Designing an antibody against methylglyoxal synthase

The starting design is an antibody Fv modelled against methylglyoxal synthase from Clostridia.

Target sequence: MNVGLVAHDAKKMLMQNLCIAYQDILRKHTLYATATTGKVIEEVTNLSIHKFQVGHFGGMHQIGALIQNNEIDLLIFLQDPDNKQRTQGFYDVLNLCDKHNIPCATNLPTAEALIMALDRGDLDWREMYK

Starting design: VH: EVQLQQSGPDLVKPGASVKISCKTSGYSSKYFYFHWVKQSHGKSLEWIGGIEHYFGEASYNQKFKDKATMTVDKSSSTGYMELRSLTSEDSAVYYCTRGPSDDSFDQYIEYWGQGTLVTVSS VL: DIQMTQTTSSLSASLGDRVTITCSASQGIGKALNWYQQKPDGTVKLLIYYASQLQSGVPSRFSGSGSGTDYSLTISNLEPEDIATYYCQQSYSLPRTFGGGTKLEIK

Modelled complex:
Amino acid sequence: MNVGLVAHDAKKMLMQNLCIAYQDILRKHTLYATATTGKVIEEVTNLSIHKFQVGHFGGMHQIGALIQNNEIDLLIFLQDPDNKQRTQGFYDVLNLCDKHNIPCATNLPTAEALIMALDRGDLDWREMYK
Amino acid sequence: EVQLQQSGPDLVKPGASVKISCKTSGYSSKYFYFHWVKQSHGKSLEWIGGIEHYFGEASYNQKFKDKATMTVDKSSSTGYMELRSLTSEDSAVYYCTRGPSDDSFDQYIEYWGQGTLVTVSS
Amino acid sequence: DIQMTQTTSSLSASLGDRVTITCSASQGIGKALNWYQQKPDGTVKLLIYYASQLQSGVPSRFSGSGSGTDYSLTISNLEPEDIATYYCQQSYSLPRTFGGGTKLEIK
């Protein structure tokens, strides 16, 4: 399964804790992250992460392209609700996830529930929509 | 409030180098990009490149790859841009700017420094 | 590289006017379009990001619109402080590129 990982700055420590707690599950899957989020996760884990470079479209645009092409199976995007970085572009990403029936977590409890579902094979139905 | 303070104007000779400093203050996050922008007299703005403050990852406009070198001292929250082998075409105002990390879908240049005038004597 | 074109380089208007500045991209940029104001003293600030989102502290008389390749900035009820040059800039891909600018003067 292809898992996208993004955290706003205020949520980066929370993303680190999430990845430590669930690294035995996450390492079984292909992980994508923005360059900054990926490097933050690598500071505290030995997970293998495909990090997008600052290049064409930036990291969030590159994840958006994978979502649009239905190449992401689970998105974990720990957002800061009090930050203006929560903008129309973020909502456009969520709408793409809904269009492709991609499970998306924007907070820690939902992320934990979806990681556990991933480990149980509960998300394998996505192969029917690809 | 985020502020960007650039080093003062420079008058330099052809063939020399100049290093412009840019100190940021007023907190929001340690994860952001410095962007450097050139404006020649009476002309538009050109993006030179961007450098991530915490990890130091840089990306350059190919036009400036052999002209400019960006560095960061994260302990002092100061970005630097060195311009080398100066010619009269390098005479311009250089802006230090700040934008969000690549974790933001909306990419913009949020804060601008006051600009640094570089004049290359003929 | 994505070319940004502002066909109007200079514009004159009267106080209280509604002014529209246009910008076009050489390809679709997915609303990744920002507007900046440069005052005569060289001071630059962000006005609009993501085509239509107003930056904090910017007066509501500024608005942005567009999608695909065609974008615009509108200033309603023009004020003396709006004397400036306005630049569009795409953030869809690297290198970031700016339009040529539109200088706004008040009669």
């Amino acid at each position: 399964m292809n898992v996208g990982l993004v955290a706003h700055d205020a949520k980066k420590m929370l993303m680190q804790n999430l990845c430590i707690a669930y690294q035995d599950i996450l390492r079984k899957h292909t992980l994508y992250a923005t360059a900054t989020t990926g490097k933050v996760i690598e500071e505290v884990t030995n997970l293998s992460i495909h990090k997008f470079q600052v290049g064409h479209f930036g990291g969030m645009h590159q994840i958006g392209a994978l979502i649009q092409n239905n190449e992401i199976d689970l998105l974990i995007f720990l957002q800061d609700p009090d930050n203006k970085q929560r903008t129309q572009g973020f909502y456009d990403v969520l709408n793409l996830c809904d269009k492709h029936n991609i499970p998306c977590a924007t907070n820690l409890p939902t992320a934990e529930a979806l990681i556990m579902a991933l480990d149980r094979g509960d998300l394998d139905w996505r192969e029917m929509y690809k | 409030e985020v502020q960007l303070q650039q080093s003062g104007p420079d008058l330099v000779k052809p063939g020399a180098s100049v290093k412009i400093s840019c100190k940021t203050s007023g907190y929001s996050s340690k994860y952001f990009y410095f962007h450097w922008v050139k404006q020649s007299h009476g002309k538009s703005l050109e993006w030179i490149g961007g450098i991530e403050h915490y990890f130091g990852e840089a990306s350059y406009n190919q036009k400036f790859k052999d002209k400019a070198t960006m560095t960061v001292d994260k302990s002092s929250s100061t970005g630097y841009m060195e311009l080398r082998s100066l010619t009269s075409e390098d005479s311009a105002v250089y802006y230090c700017t700040r934008g969000p990390s690549d974790d933001s879908f909306d990419q913009y240049i949020e804060y601008w420094g006051q600009g640094t005038l570089v004049t290359v004597s003929s | 590289d994505i070319q940004m074109t502002q066909t109007t380089s200079s514009l004159s208007a009267s106080l209280g006017d509604r002014v529209t500045i246009t910008c076009s991209a050489s390809q679709g940029i997915g609303k990744a379009l920002n507007w900046y104001q440069q005052k005569p003293d060289g001071t630059v600030k962000l006005l609009i990001y993501y085509a239509s989102q107003l930056q904090s502290g910017v007066p509501s008389r500024f608005s942005g619109s567009g999608s695909g390749t065609d974008y615009s900035l509108t200033i309603s009820n023009l004020e003396p402080e709006d004397i400036a040059t306005y630049y569009c800039q795409q953030s869809y891909s690297l290198p970031r590129t700016f339009g040529g600018g539109t200088k706004l003067e008040i009669k």

Numbering is sequential along each chain. The heavy-chain CDR-H3 loop sits centrally, its D103 pairing with target K12 and its F105 resting against target M60, H61 and G89. Heavy-chain Y31 and F55 cover the target helix around V40, while light-chain Y50 meets target Q88 and D92. All structures and binding outcomes here are computational estimates, and none has been measured. Each round mutates the incumbent, the best design so far.

1. With heavy-chain S to T at position 101 and D to R at position 102, does the antibody hold the target as well as before? Prediction: no, it holds less well, and the incumbent stays. In CDR-H3, threonine gains hydrogen bonds to target D9, but arginine trades aspartate's bonds to target A35 and T36 for contact with V54. The long, positive side chain may fit poorly, though neither mutation is tested alone.

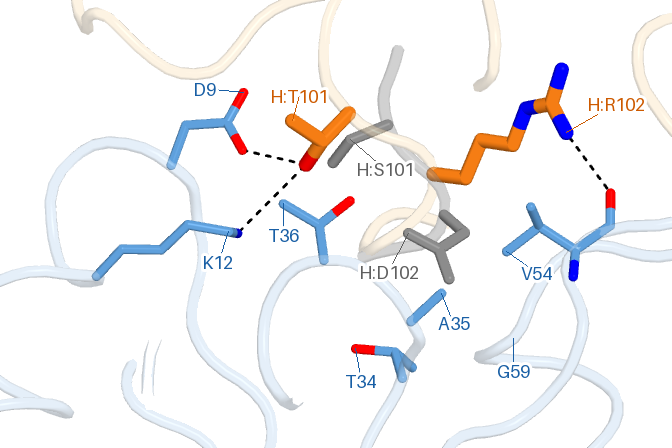
Heavy-chain S to T at position 101 and D to R at position 102, old side chains gray and new orange, with target D9, A35, T36 and V54 in blue. Only one of the repeated predictions is pictured each time, with dashes for its possible hydrogen bonds; the text goes by what most predictions agree on, which may be fewer bonds.

2. Do heavy-chain S to N at position 101 and D to Y at position 103, with light-chain S to N at position 91, reduce affinity? Prediction: yes, they reduce it. Tyrosine cannot keep aspartate's salt bridge to target K12, and the bonds to T34 and T37 go too. Both asparagines find contacts, but the pose shifts and light-chain Y50 loses its partners. The lost charge pair is one plausible cause.

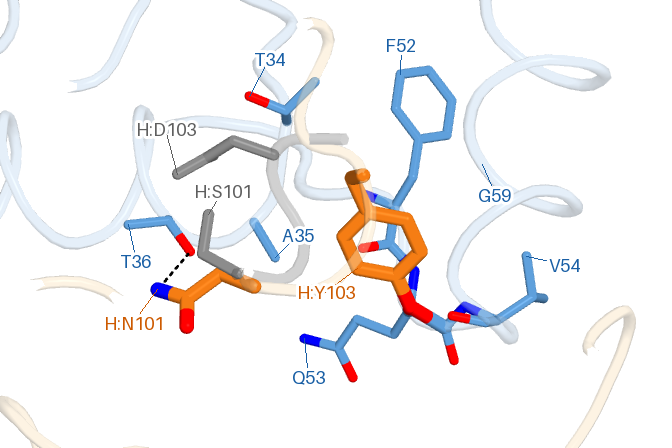
Heavy-chain S to N at position 101 and D to Y at position 103 near target T34 and T36, with the old binder laid onto the new pose.

3. Is it true that heavy-chain E to Q at position 57 leaves binding unaffected? Prediction: yes, essentially, so it is not kept. This CDR-H2 residue loses its salt bridge to target K39 but still touches it, and a new hydrogen bond to target T36 may compensate.

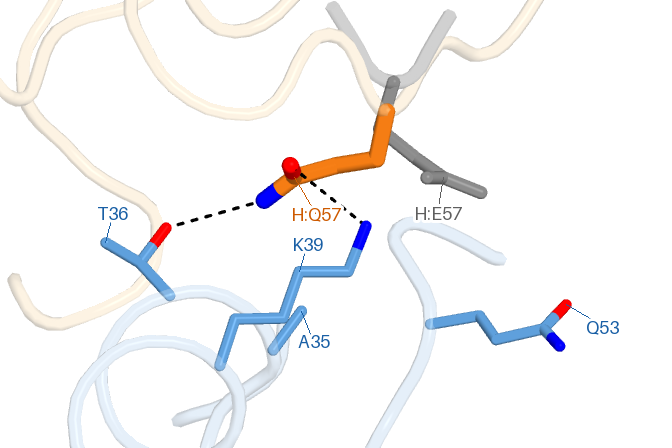
Heavy-chain E to Q at position 57, beside target T36 and K39.

4. Is heavy-chain F to L at position 55, with light-chain L to I at position 94, an upgrade for binding? Prediction: no, a downgrade. The CDR-H2 phenylalanine spans target K39, V40 and E43, whereas leucine reaches T36 and K39. Isoleucine keeps target G55 and adds H56, so the missing ring seems the likelier cost.

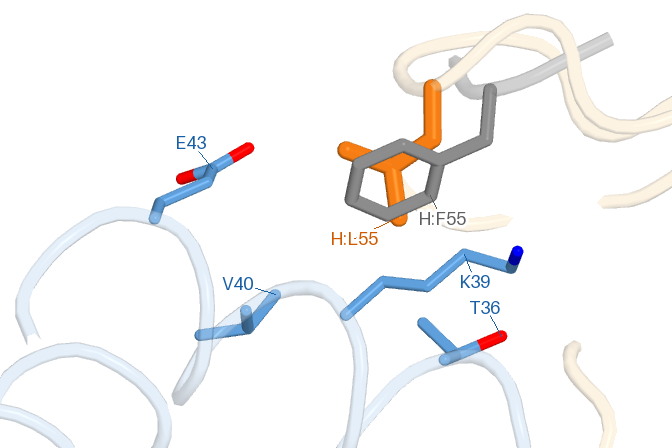
Heavy-chain F to L at position 55, with target K39, V40 and E43.

5. Does a variant with heavy-chain F to K at position 55 and light-chain S to D at position 91 keep its grip? Prediction: no, the grip weakens. Lysine only grazes target K39, and the pose shifts. Aspartate in CDR-L3 gains bonds to the backbone of target H56 and F57, apparently too little to offset the lost aromatic packing.

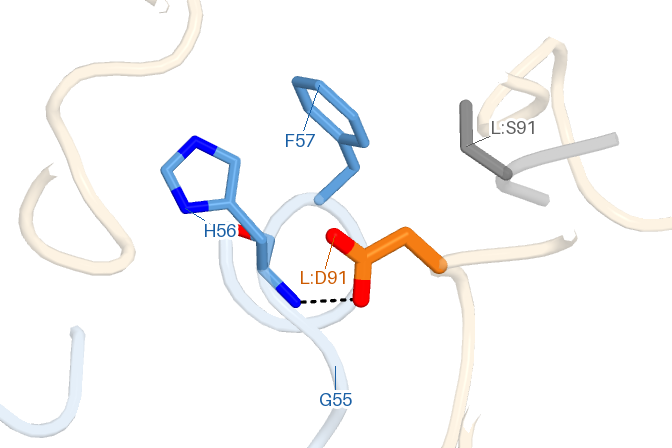
Light-chain S to D at position 91, beside target H56 and F57.

6. Does light-chain Y to R at position 92 lower affinity? Prediction: no, it stays about the same, and the incumbent remains. Arginine in CDR-L3 lies against target F57, which tyrosine hardly reaches, but neighbouring light-chain S93 loses that contact. The changes may cancel.

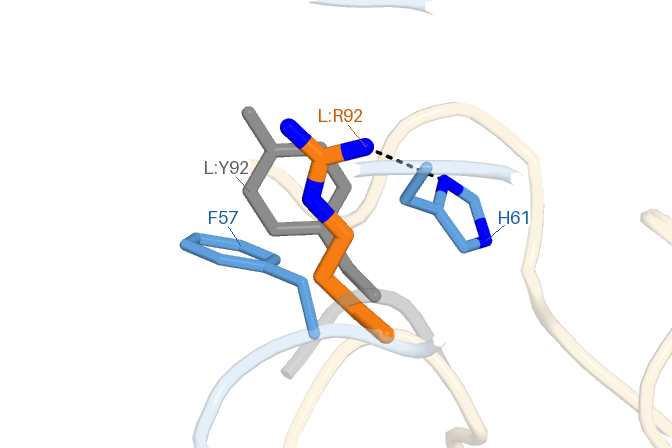
Light-chain Y to R at position 92, with target F57 and H61.

7. Would light-chain L to V at position 94 leave binding unchanged? Prediction: yes, essentially, and it is not adopted. Valine keeps the contact with target G55 and adds H56, suggesting that this CDR-L3 site tolerates a smaller hydrophobic side chain.

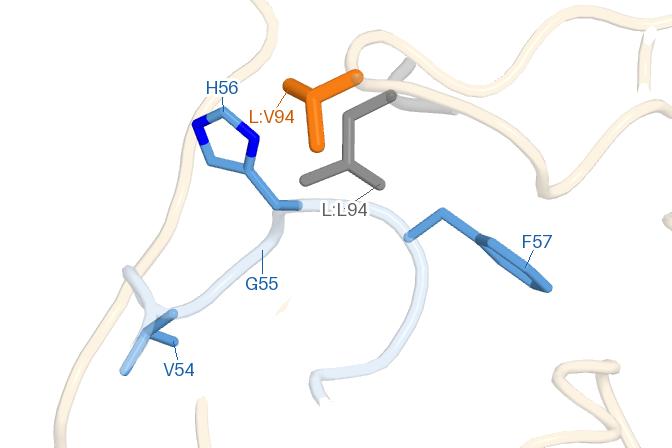
Light-chain L to V at position 94, near target G55 and H56.

8. Does heavy-chain Y to T at position 31 improve on the incumbent? Prediction: no, binding is weaker. The CDR-H1 tyrosine stretches across target D9, K12, T36 and V40. Threonine hydrogen-bonds to D9 but falls short of V40, and heavy-chain S29 loses its own bond to D9. The ring's reach probably matters.

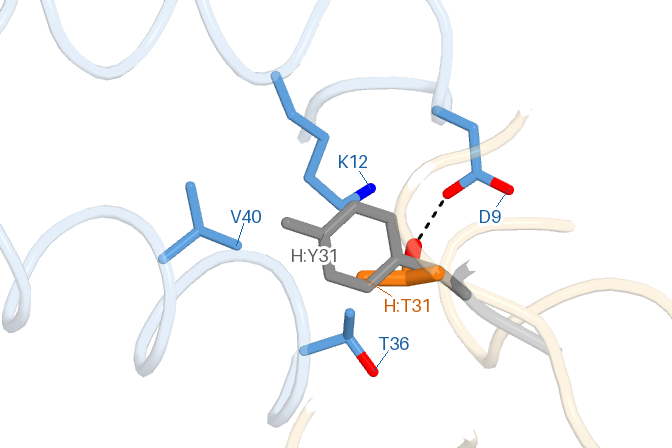
Heavy-chain Y to T at position 31, among target D9, K12, T36 and V40.

9. With heavy-chain S to T at position 101 and light-chain Y to N at position 49, does the antibody hold on as well? Prediction: yes, and even better, making this the new incumbent. Both old residues scarcely meet the target. Threonine now hydrogen-bonds to target D9, K12 and R86, while asparagine, in the framework, bonds to the backbone of target Q85. Either could contribute. Since threonine also appears in round 1, suspicion there falls more heavily on arginine.

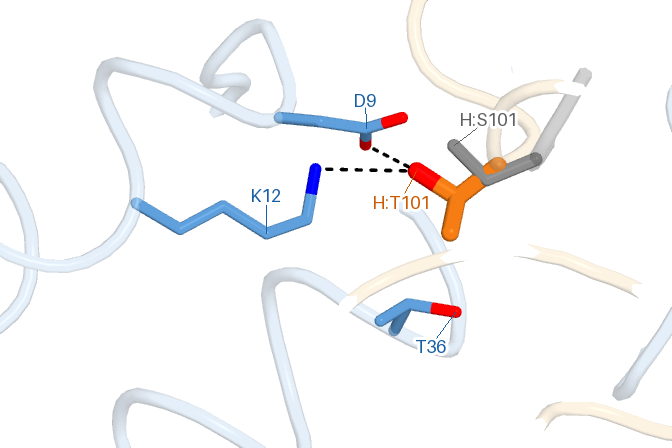
Heavy-chain S to T at position 101, with target D9, K12 and T36.

10. Do heavy-chain E to D at position 57, F to Y at position 105 and D to E at position 106 reduce affinity? Prediction: no, they raise it, and all are carried forward. Heavy-chain D57 keeps the salt bridge to target K39, and heavy-chain Y105 keeps most of the ring's packing. At position 106, the incumbent's aspartate has no stable contact, whereas glutamate bonds to the backbone of target T87, Q88 and G89. Its extra length may bring negative charge to the start of that helix, though its contribution is not isolated.

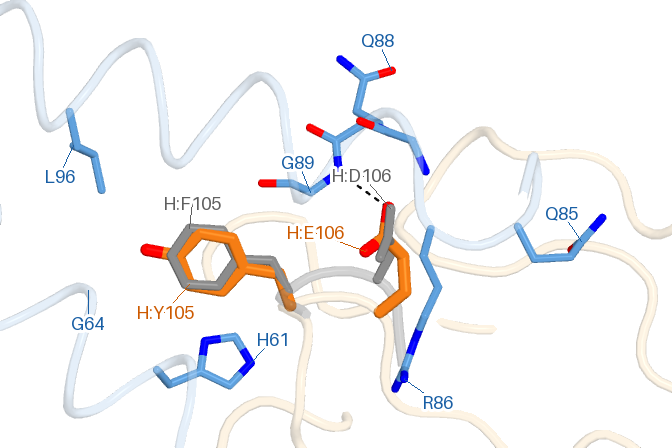
Heavy-chain F to Y at position 105 and D to E at position 106, with target H61 and Q85 through G89.

11. Is binding unaffected by heavy-chain S to F at position 104, with light-chain Y to K at position 50 and Q to N at position 53? Prediction: no, it drops sharply. The pose shifts as phenylalanine takes the patch around target M60 and V93 that heavy-chain Y105 occupies in the incumbent. In CDR-L2, lysine loses tyrosine's bond to target D92, and the shorter asparagine loses those to Q85 and Q88. Crowding and lost bonds may both contribute.

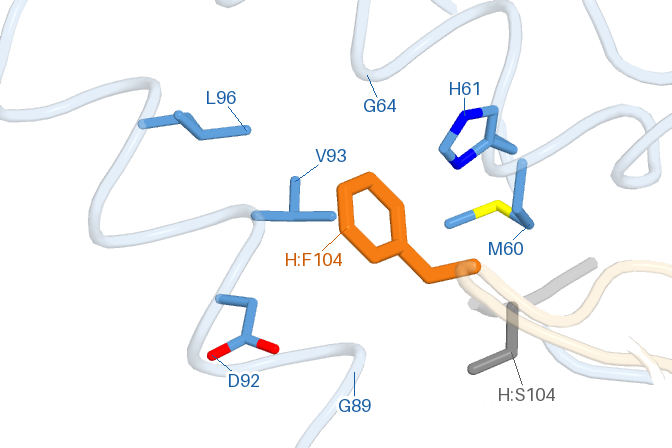
Heavy-chain S to F at position 104, near target M60, G89 and V93.

12. Is heavy-chain D to L at position 102 an upgrade for binding? Prediction: yes, and it becomes the incumbent. Aspartate's hydrogen bonds to target A35 and T36 give way to leucine's packing against the target loop at F57 and G58. This mutation stands alone, so the gain is its own. Burying a hydrophobic group plausibly costs less than stripping water from a charged one.

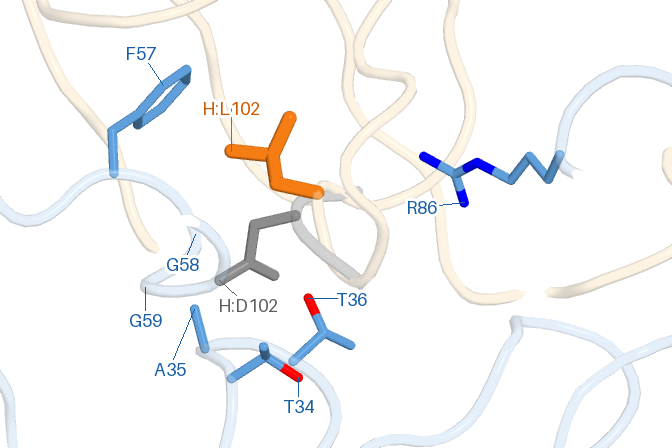
Heavy-chain D to L at position 102, with target A35, T36, F57 and G58.

13. Does the hold stay as firm with heavy-chain E to G at position 106, plus light-chain Q to F at position 53 and R to F at position 96? Prediction: no, it is far weaker. Glycine and light-chain F53 cannot supply the side-chain hydrogen bonds to the backbone around target Q88. Light-chain F96 loses arginine's contact with target F57, and heavy-chain Y33, W47 and S59 also leave that ring. Damage at both patches may explain the large drop.

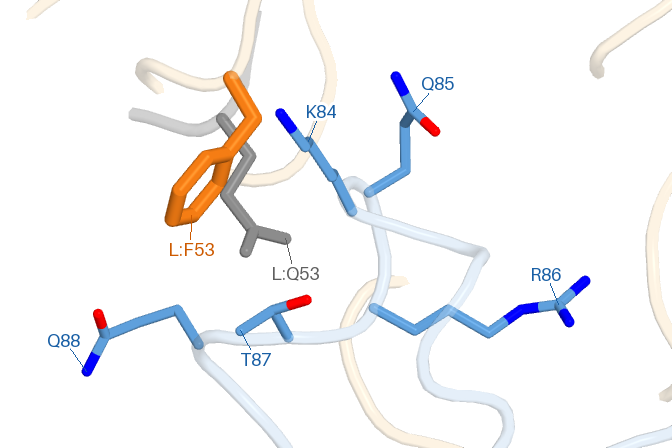
Light-chain Q to F at position 53, beside target Q85 and Q88.

14. Do light-chain S to K at position 56 and L to I at position 94 cost affinity? Prediction: no, it is about unchanged, and neither is kept. Lysine in CDR-L2, like serine, only brushes target Q85. Isoleucine retains target F57 and adds G55, again suggesting tolerance for similar hydrophobic shapes.

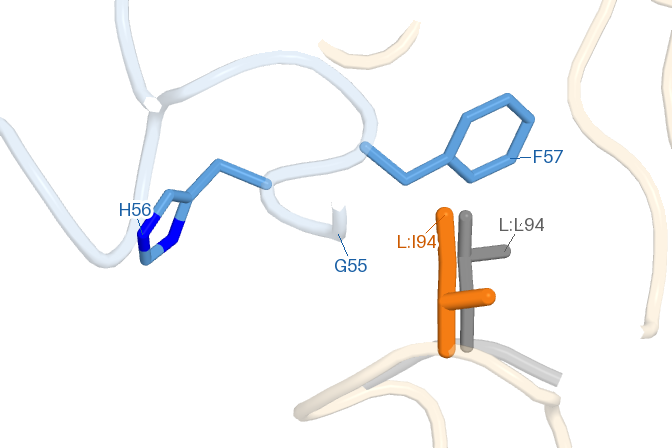
Light-chain L to I at position 94, with target G55 and F57.

15. Is it true that heavy-chain Y to R at position 31, with light-chain A to I at position 32 and Y to L at position 50, leaves binding as it is? Prediction: no, it falls steeply. The incumbent's tyrosines cover target K12, T36 and V40 on one side and Q88, G89 and D92 on the other, while the CDR-L1 alanine just skims target H61. The variant cannot be placed reliably, so there are no new contacts to explain the result.

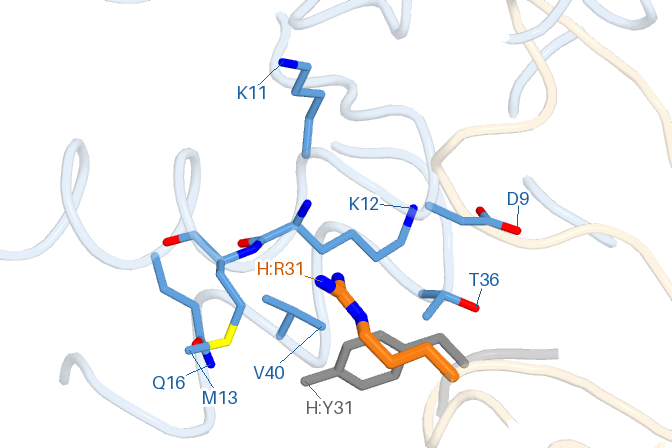
Heavy-chain Y to R at position 31 near target K12, T36 and V40, with the variant laid onto the earlier pose.

16. Is heavy-chain F to S at position 55, with light-chain Y to H at position 50, a step up for binding? Prediction: no, a large step down. Serine bonds to target K39 but gives up T36, V40 and E43. Histidine keeps target Q88 but loses G89 and the bond to D92. Both smaller side chains cover less surface, and either may drive the loss.

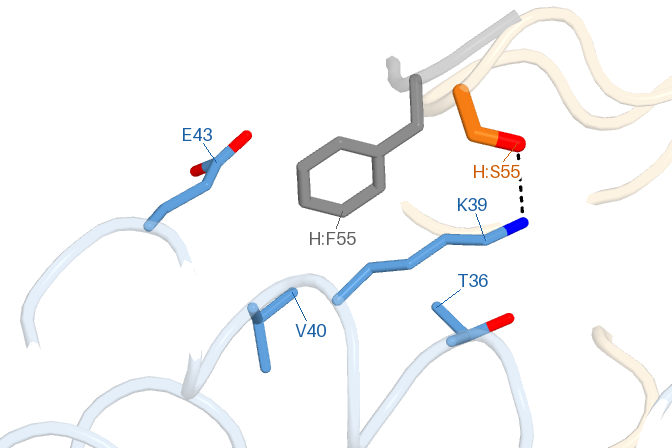
Heavy-chain F to S at position 55, with target T36, K39, V40 and E43.

The best design is the incumbent from round 12, predicted to bind far better than the start, with a confidently modelled interface. It carries heavy-chain E to D at position 57, S to T at 101, D to L at 102, F to Y at 105 and D to E at 106, plus light-chain Y to N at position 49.

Final design: VH: EVQLQQSGPDLVKPGASVKISCKTSGYSSKYFYFHWVKQSHGKSLEWIGGIEHYFGDASYNQKFKDKATMTVDKSSSTGYMELRSLTSEDSAVYYCTRGPTLDSYEQYIEYWGQGTLVTVSS VL: DIQMTQTTSSLSASLGDRVTITCSASQGIGKALNWYQQKPDGTVKLLINYASQLQSGVPSRFSGSGSGTDYSLTISNLEPEDIATYYCQQSYSLPRTFGGGTKLEIK

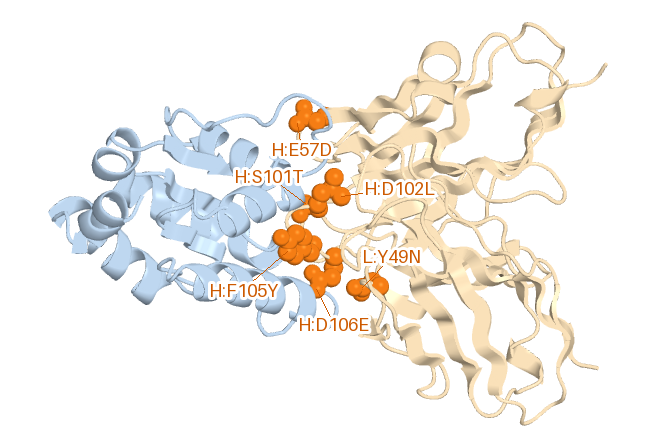
The final complex, target pale blue and binder pale orange, with side chains that differ from the start as orange spheres.

What, then, does this target want? The predictions favor a heavy-chain CDR-H3 that mixes polar and hydrophobic contacts: T101 bonding to target D9, hydrophobic L102 against target F57, acidic D103 facing target K12, an aromatic ring at 105 against target M60 and V93, and E106 reaching the backbone around target Q88. Of these, only leucine's benefit is shown in isolation.

Around that loop, they favor aromatic rings at heavy-chain 31 and 55, tyrosine at light-chain 50, and amides at light-chain 49 and 53 that reach the target backbone. Heavy-chain 57 and light-chain 56, 92 and 94 tolerate the substitutions tried. Though much of the evidence comes from combined mutations, the predictions argue against replacing those flanking rings, adding bulk at heavy-chain 104, placing arginine at heavy-chain 102, or dismantling the packing around target F57.